Substitutions in a minibinder against a DUF1934 protein

The starting design is a 92-residue minibinder that sets its second and third helices, and the loop that follows them, against the strands and loops of a DUF1934 domain-containing protein from Alicyclobacillaceae. Every structure and effect on binding described here comes from computation, not experiment.

Target sequence: MCATVTDAKRVPLRWERREFTDSGTVQHNVDCVEAATWTVKQGRHYLRYEEAEGGTFTTLCLDRQELTLVRHGEVTWNCAFRPGHETASTMHAHGLVFGVRVQTKSFEAEFNQEGGRLALSYRLWLNADSEEVQQEVLVIVMFGNFVNQST

Starting binder sequence: MSEEEILKLAEEIVENPDDPAKLAKMKEIIDALEELAEEKGGDKELLEIIRLLKRKLKEELPLYTSPTSKYYKGHDLEGFKELVEKFFKVYN

Co-folded model of the target and the binder:
Amino acid sequence: MCATVTDAKRVPLRWERREFTDSGTVQHNVDCVEAATWTVKQGRHYLRYEEAEGGTFTTLCLDRQELTLVRHGEVTWNCAFRPGHETASTMHAHGLVFGVRVQTKSFEAEFNQEGGRLALSYRLWLNADSEEVQQEVLVIVMFGNFVNQST
Amino acid sequence: MSEEEILKLAEEIVENPDDPAKLAKMKEIIDALEELAEEKGGDKELLEIIRLLKRKLKEELPLYTSPTSKYYKGHDLEGFKELVEKFFKVYN
């Protein structure tokens, strides 16, 4: 049985983030969305949910080549993560507005009929006039049955 | 904003590090302190404290790029509060 383009599934989603400086891991967090709406269309996976604090609605659109993150509400930020590319965007968060640049370093994605996994690493700059890298970031996204396979 | 209100807001930030609105609260404090420093003729010591407060705010910004992250205790919210307290020791 395969999912059709019009059939939405409710699946768990796990977002693990590690940020690094020259001295090692600075922050490590793991967050779970209990039920994200998962739709597959034209080979791309769409995951939609309201963020835990409420007031921000998020769509992840991903395939083997990029992740597009669309956040709308209390936090408004549209960003694409494309391996080997730098992308620029503007974030509006809780009354603040700032520029964001992302240089995607690695991107490994795996999908099946029951879920998916993305391992993503990138460099992050805040405010376009800064030359200094603010962080190195590793993200692991899992959804569907992949969530229960993580240790 | 009064000194009492500003100090209370700084305490709220430290006590609620997972509050997504802490960025707005930090900015509100910094804006209020800038007004007070301007009233004192732009005292250099007050302006330096404001510069350090702005750096603390900038350190928190990356946390908000994660679409599912709970906002962690921040990188040094106690240090932010201590700088606000120092501002008023110099200001008064």
């Amino acid at each position: 049985m395969c999912a059709t383009v019009t059939d939405a599934k409710r699946v768990p989603l796990r977002w693990e983030r590690r940020e690094f400086t020259d001295s090692g891991t600075v922050q490590h967090n793991v967050d779970c969305v209990e039920a994200a709406t998962w739709t597959v269309k034209q080979g791309r996976h769409y995951l939609r949910y309201e963020e835990a604090e409420g007031g921000t609605f998020t769509t992840l659109c991903l395939d083997r080549q990029e992740l597009t993150l669309v956040r709308h509400g209390e936090v408004t930020w549209n960003c694409a993560f494309r391996p080997g590319h730098e992308t620029a965007s503007t974030m509006h968060a809780h009354g603040l507005v700032f520029g964001v640049r992302v240089q995607t370093k690695s991107f490994e994605a795996e999908f099946n009929q029951e879920g998916g996994r993305l391992a993503l690493s990138y460099r992050l700059w805040l405010n376009a006039d800064s030359e200094e890298v603010q962080q190195e970031v590793l993200v692991i996204v899992m959804f569907g049955n992949f969530v229960n396979q993580s240790t | 904003m009064s000194e009492e209100e500003i100090l209370k807001l700084a305490e709220e930030i430290v006590e609620n590090p997972d509050d997504p609105a802490k960025l707005a609260k930090m900015k509100e404090i910094i804006d209020a302190l800038e007004e007070l420093a301007e009233e004192k003729g732009g005292d250099k010591e007050l302006l330096e404290i404001i510069r350090l407060l702005k750096r603390k705010l900038k350190e928190e910004l990356p946390l908000y790029t994660s679409p599912t992250s709970k906002y962690y205790k921040g990188h040094d919210l106690e240090g932010f509060k201590e700088l606000v307290e120092k501002f008023f020791k110099v200001y008064n």

On binder helix 2, Pro20 rests on target His94, while Leu23 and Lys27 meet target Leu96. On helix 3, Leu61, Pro62 and Thr65 cover a hydrophobic patch formed by target Trp77, Met91, Phe98, Leu124 and Leu126, and binder Tyr64 lies against target His94. In the binder's loop, Pro67 and Thr68 sit on target Trp15 and its neighbours. This design is the first baseline.

The first variant is A24G, in helix 2, where the alanine only grazes target His94. Once A24G is made, the binder is predicted to grip the target about as tightly as the baseline does. Glycine grazes the same histidine, so the methyl group seems to contribute little. Ala24 stays.

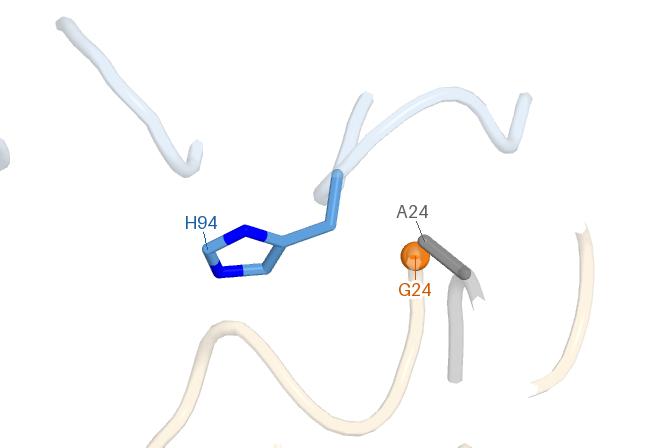
A24G beside target His94, with the old side chain in gray, the new one in orange and target residues in blue. In every panel, a dashed line is a polar contact in that particular model; the text counts only contacts that most of the models share.

P62M replaces a helix 3 proline that rests on target Leu126 and Gln135. With P62M, the binder likely ranks above the baseline in predicted binding. Methionine keeps both contacts and also reaches target Leu124, Val133 and Gln134, although binder Thr65 loses touch with target Met91. A long, flexible, nonpolar side chain probably covers these strands more fully than the compact ring can. P62M enters the baseline.

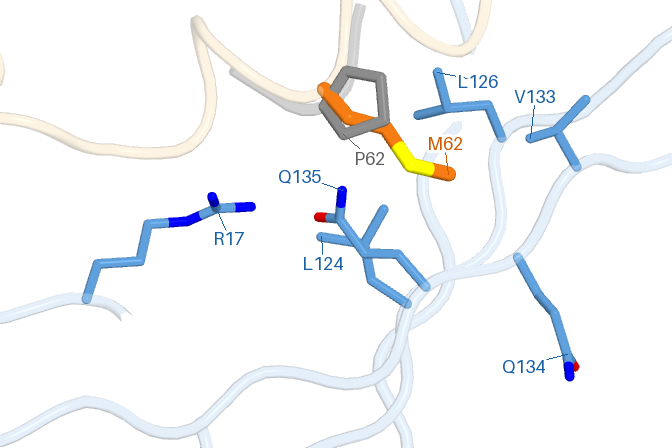
P62M among target Leu124, Leu126, Val133, Gln134 and Gln135.

K27N+K58E changes a lysine on each interface helix. Lys27 leans on target Leu96, while Lys58 touches target Ala128 and Val133 and hydrogen-bonds to the backbone of target Glu131. My guess is that the pair leaves predicted binding unchanged. Asn27 still meets target Leu96, and Glu58 retains only target Val133. Neither positive charge looks essential, though the effects could offset each other. Neither substitution is kept.

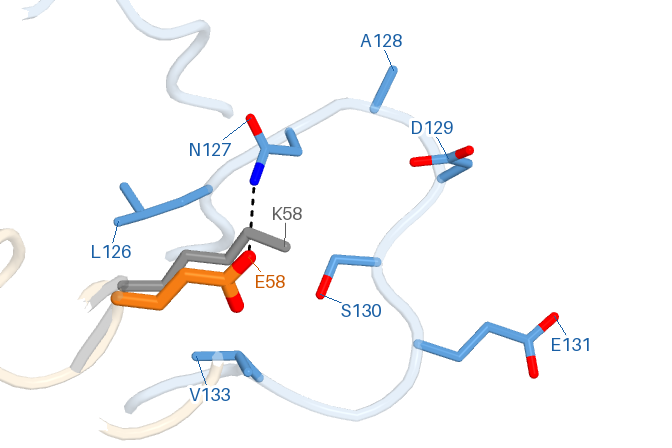
K58E near target Ala128, Asp129, Glu131 and Val133.

A24M+S66N alters the alanine beside target His94 and a loop serine whose backbone hydrogen-bonds to target Arg71. Once both substitutions are made, the binder is expected to hold the target more tightly than the baseline does. Met24 lies across target Gly95 and Leu96, and Asn66 meets target Arg17. Elsewhere, binder Thr65 regains target Met91, while binder His75 loses target Glu19 and Gln27. The added packing may explain the gain, but neither substitution can be credited alone. Both are carried forward.

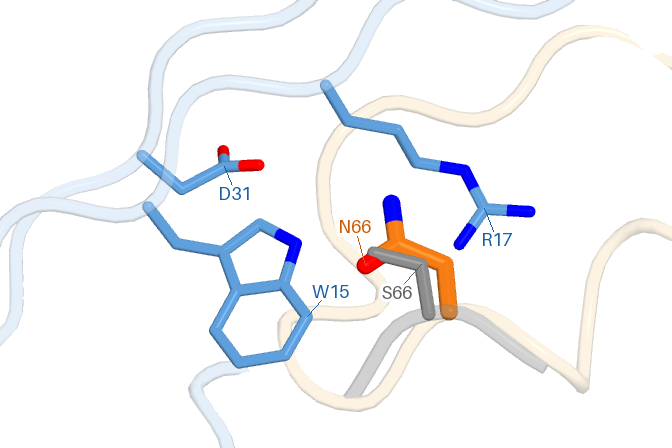
S66N with target Trp15, Arg17 and Asp31.

K58G removes the helix 3 side chain that touches target Val133 and hydrogen-bonds to the backbone of target Glu131. With K58G, the binder likely ranks far above the baseline in computed binding. Glycine itself only brushes target Leu126, Ala128 and Val133. However, binder Lys27 gains a salt bridge to target Asp129, and binder Lys54 gains a hydrogen bond to that residue's backbone. I infer that a long side chain at 58, whether lysine or glutamate, keeps this target loop at a distance. The closer fit apparently outweighs a new like-charge approach between binder Asp31 and target Asp129. K58G joins the baseline.

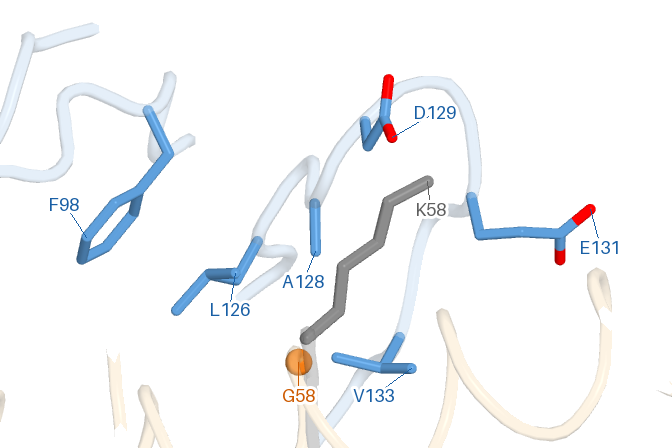
K58G facing target Leu126, Ala128, Asp129, Glu131 and Val133.

S69H changes a loop serine in faint contact with target Asp31. I expect S69H to leave binding unchanged. Histidine only skims target Asn29 and Asp31, and although binder Lys70 now meets target Glu53, the ring seems to find nowhere to settle. Ser69 stays.

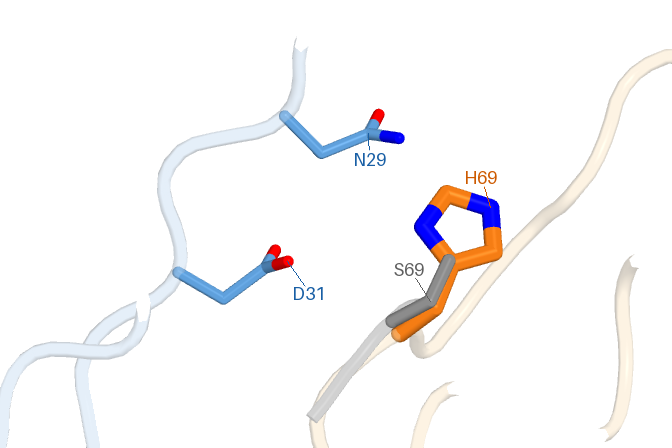
S69H next to target Asn29 and Asp31.

Y71H replaces a loop tyrosine that has no lasting contact with the target. Once Y71H is made, the modelled grip is about as tight as the baseline's. Histidine just reaches target Glu53, probably too lightly to matter. The variant is set aside.

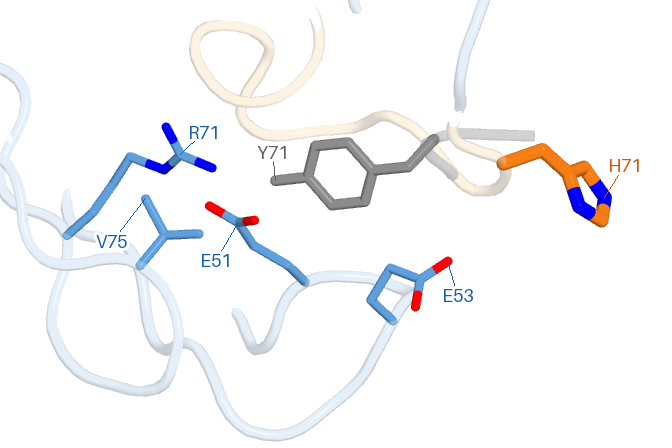
Y71H with target Glu51, Glu53, Arg71 and Val75.

K73Y changes a loop lysine that also lacks a consistent partner on the target. With K73Y, the binder likely ranks alongside the baseline in predicted affinity. Tyrosine finds no partner either, which suggests that this position lies outside the interface. Lys73 stays.

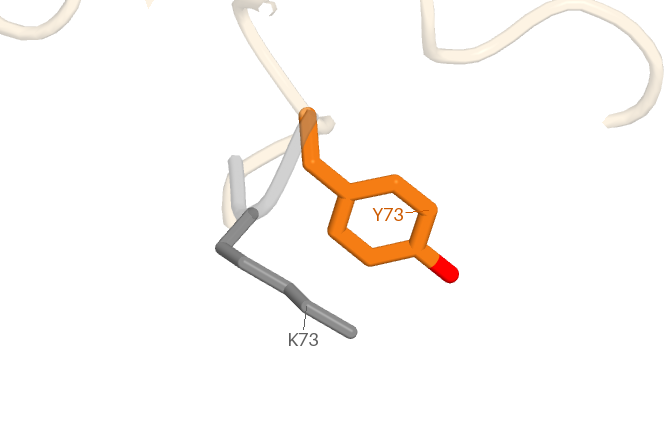
K73Y, with no target residue near enough to be drawn.

L23I+E59Q alters a helix 2 leucine resting on target His94 and a helix 3 glutamate that brushes target Asp22, Ser23 and Val133. My guess is that computed binding stays where it is. Ile23 keeps target His94 and adds target Leu96, which binder Leu57 now touches too, while Gln59 remains marginal. These conservative changes seem to preserve the fit without improving it, and neither is kept.

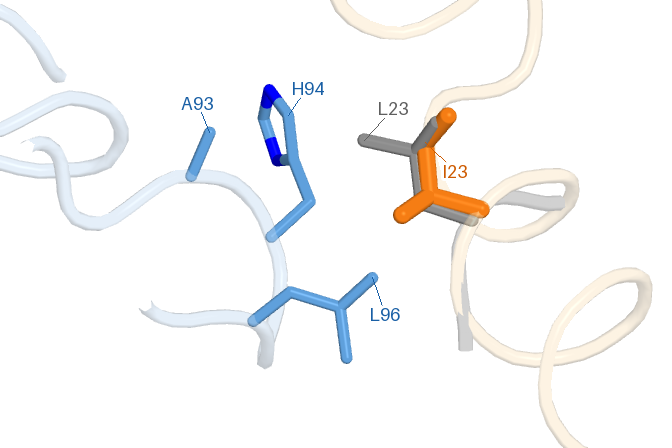
L23I against target Ala93, His94 and Leu96.

P20S+P67K replaces two prolines. Pro20, in helix 2, rests on target His94. Pro67, in the loop, nestles against target Trp15, Leu69 and Arg71, with a backbone hydrogen bond to target Tyr49. Once both substitutions are made, the binder is predicted to grip far more loosely than the baseline does. Ser20 hardly reaches target His94. Lys67 touches target Trp15, hydrogen-bonds to Tyr49 and forms a salt bridge with Glu51, but gives up Leu69 and Arg71. Binder Thr68 also comes off target Trp15. The new polar contacts probably cannot replace proline's snug fit and rigid backbone, though either substitution could be responsible. Both prolines stay.

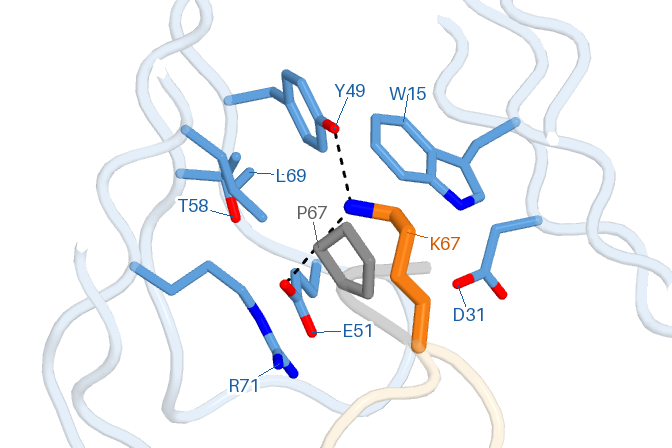
P67K among target Trp15, Tyr49, Glu51, Leu69 and Arg71.

K54L changes a helix 3 lysine that lies against target Asp129 and Glu131, making a salt bridge to the aspartate and a hydrogen bond to its backbone. With K54L, the binder likely sits level with the baseline in modelled binding. Leucine touches both residues without the polar bonds. Those bonds thus appear dispensable, and are unlikely to explain the K58G gain by themselves. Lys54 stays.

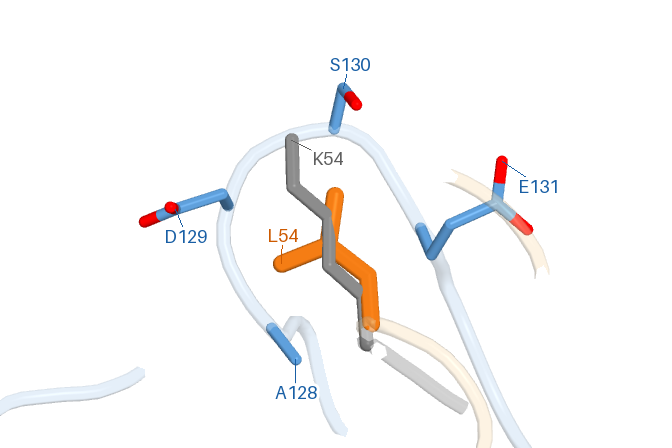
K54L beside target Ala128, Asp129, Ser130 and Glu131.

K70E reverses the charge of a loop residue that grazes target Ala52. I predict that K70E leaves binding much the same. Glutamate settles more firmly on that alanine, but neither side chain forms a salt bridge, which may be why the charge matters little. The baseline stands.

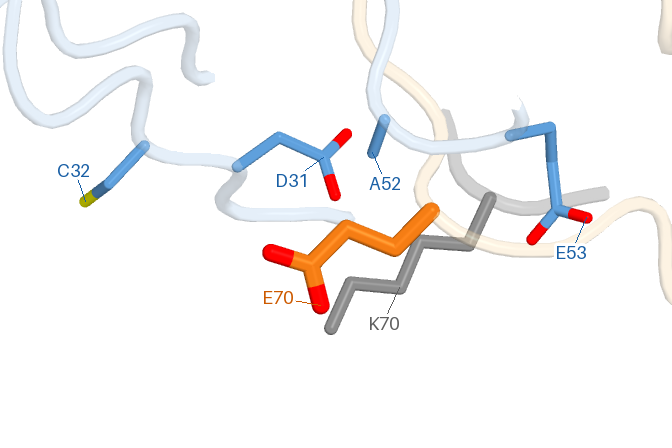
K70E near target Asp31, Cys32, Ala52 and Glu53.

M24Q+Y71I replaces the methionine lying over target Gly95 and Leu96, along with the unengaged loop tyrosine. Once the pair is made, the binder is expected to hold on about as tightly as the baseline does. Gln24 hydrogen-bonds to the backbone of target His94, and Ile71 skims target Glu53. The hydrogen bond may compensate for the lost packing, or Met24 may have contributed little to the earlier gain. Neither substitution is carried forward.

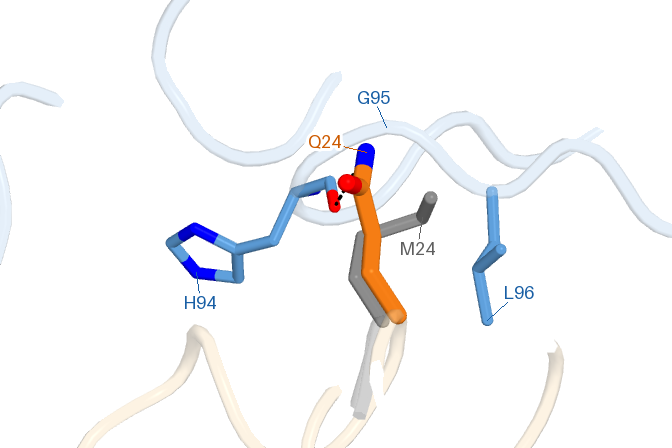
M24Q with target His94, Gly95 and Leu96.

Y64D changes a helix 3 tyrosine that lies against target Val75 and His94 and hydrogen-bonds through its backbone to target Arg71. With Y64D, the binder likely ranks below the baseline in predicted binding. Aspartate keeps the backbone bond, touches target Ala93 and hydrogen-bonds to His94, but no longer covers Val75. Binder Lys54 also loses its salt bridge to target Asp129. A small charged group is probably a poor replacement for a broad ring on this partly nonpolar surface. Tyr64 stays.

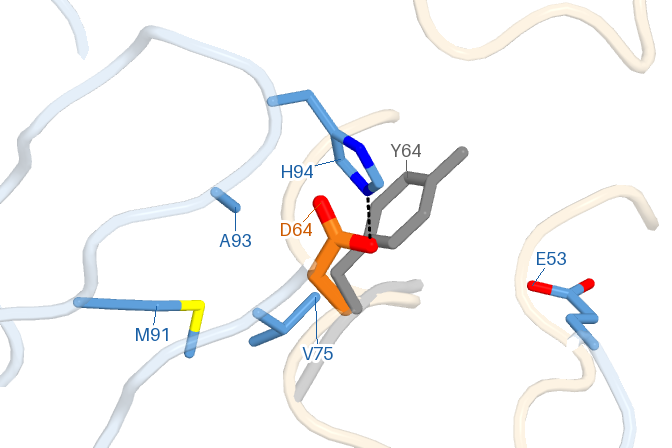
Y64D near target Val75, Met91, Ala93 and His94.

T68L replaces the loop threonine that sits on target Trp15, Asp31 and Tyr49. My guess is that T68L leaves modelled binding unchanged. Leucine keeps those contacts and extends to target Leu13 and Val33. The contacts do not explain why this extra hydrophobic packing brings no gain. Thr68 stays.

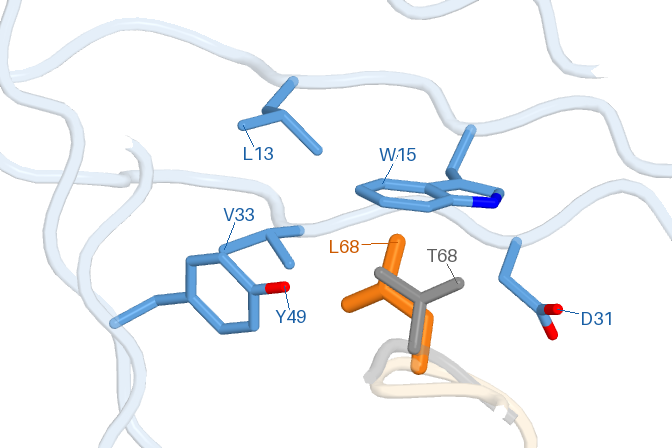
T68L among target Leu13, Trp15, Asp31, Val33 and Tyr49.

R55V changes a helix 3 arginine that forms salt bridges with target Asp22 and Glu131, hydrogen-bonds to the backbone of target Glu132 and touches target Val133. Once R55V is made, the computed grip is about the same as the baseline's. Valine keeps only the Val133 contact, and binder Lys54 loses its salt bridge to target Asp129. These ion pairs may earn little beyond the cost of drawing their charges out of water. Arg55 stays.

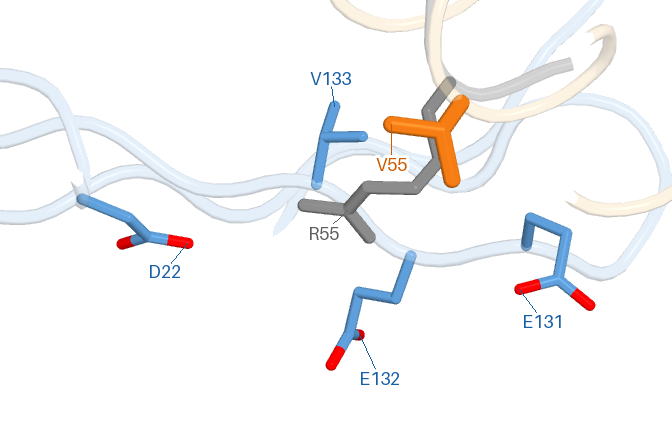
R55V facing target Asp22, Glu131, Glu132 and Val133.

H75Y replaces a loop histidine that has no persistent target contact in the baseline. With H75Y, the binder likely ranks alongside the baseline in expected affinity. Tyrosine hydrogen-bonds to target Glu19 and touches target Gln27, contacts that are perhaps too peripheral to add much. His75 stays.

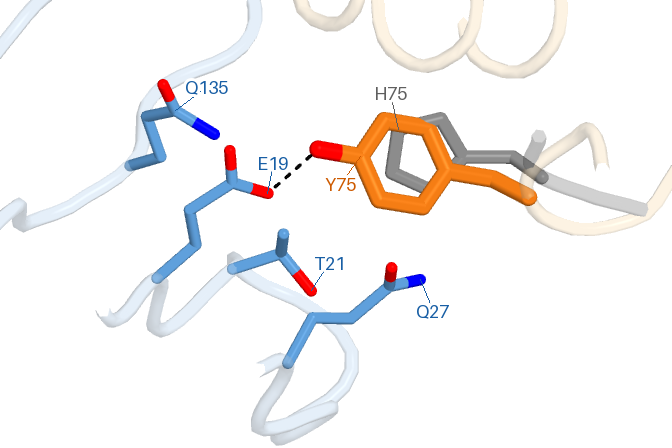
H75Y with target Glu19, Thr21, Gln27 and Gln135.

The best design overall is A24M+K58G+P62M+S66N. It ranks far above the starting design in predicted binding, and its interface is modelled with confidence.

Final binder sequence: MSEEEILKLAEEIVENPDDPAKLMKMKEIIDALEELAEEKGGDKELLEIIRLLKRKLGEELMLYTNPTSKYYKGHDLEGFKELVEKFFKVYN

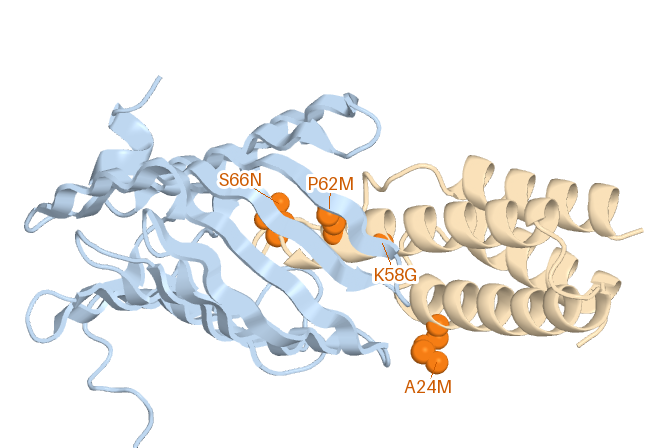
The final complex, with the target in pale blue, the binder in pale orange and the A24M, K58G, P62M and S66N substitutions as orange spheres.

The predictions favor a binder whose helix 3 fits closely over the target's hydrophobic strands. The clearest preferences are glycine over a long charged side chain at binder position 58, beside the target's Asp129 loop, and methionine over proline at 62, reaching toward target Leu126 and Val133. Binder Leu61 and Thr65 complete this patch, though neither is varied here. Position 64 favors the tyrosine ring over aspartate, against target Val75 and His94. Binder Met24 and Asn66 help as a pair, with glutamine apparently tolerated at 24.

The predictions also favor keeping binder Pro20 on target His94 and binder Pro67 on target Trp15, Leu69 and Arg71. Replacing them together with serine and lysine is the costliest change seen. By contrast, binder positions 54 and 55 each accept a nonpolar side chain in place of their salt bridges, 68 takes threonine or leucine, and the substitutions tried at 69, 70, 71, 73 and 75 make little difference. The main thing to avoid appears to be trading a well-seated ring for a new hydrogen bond or salt bridge.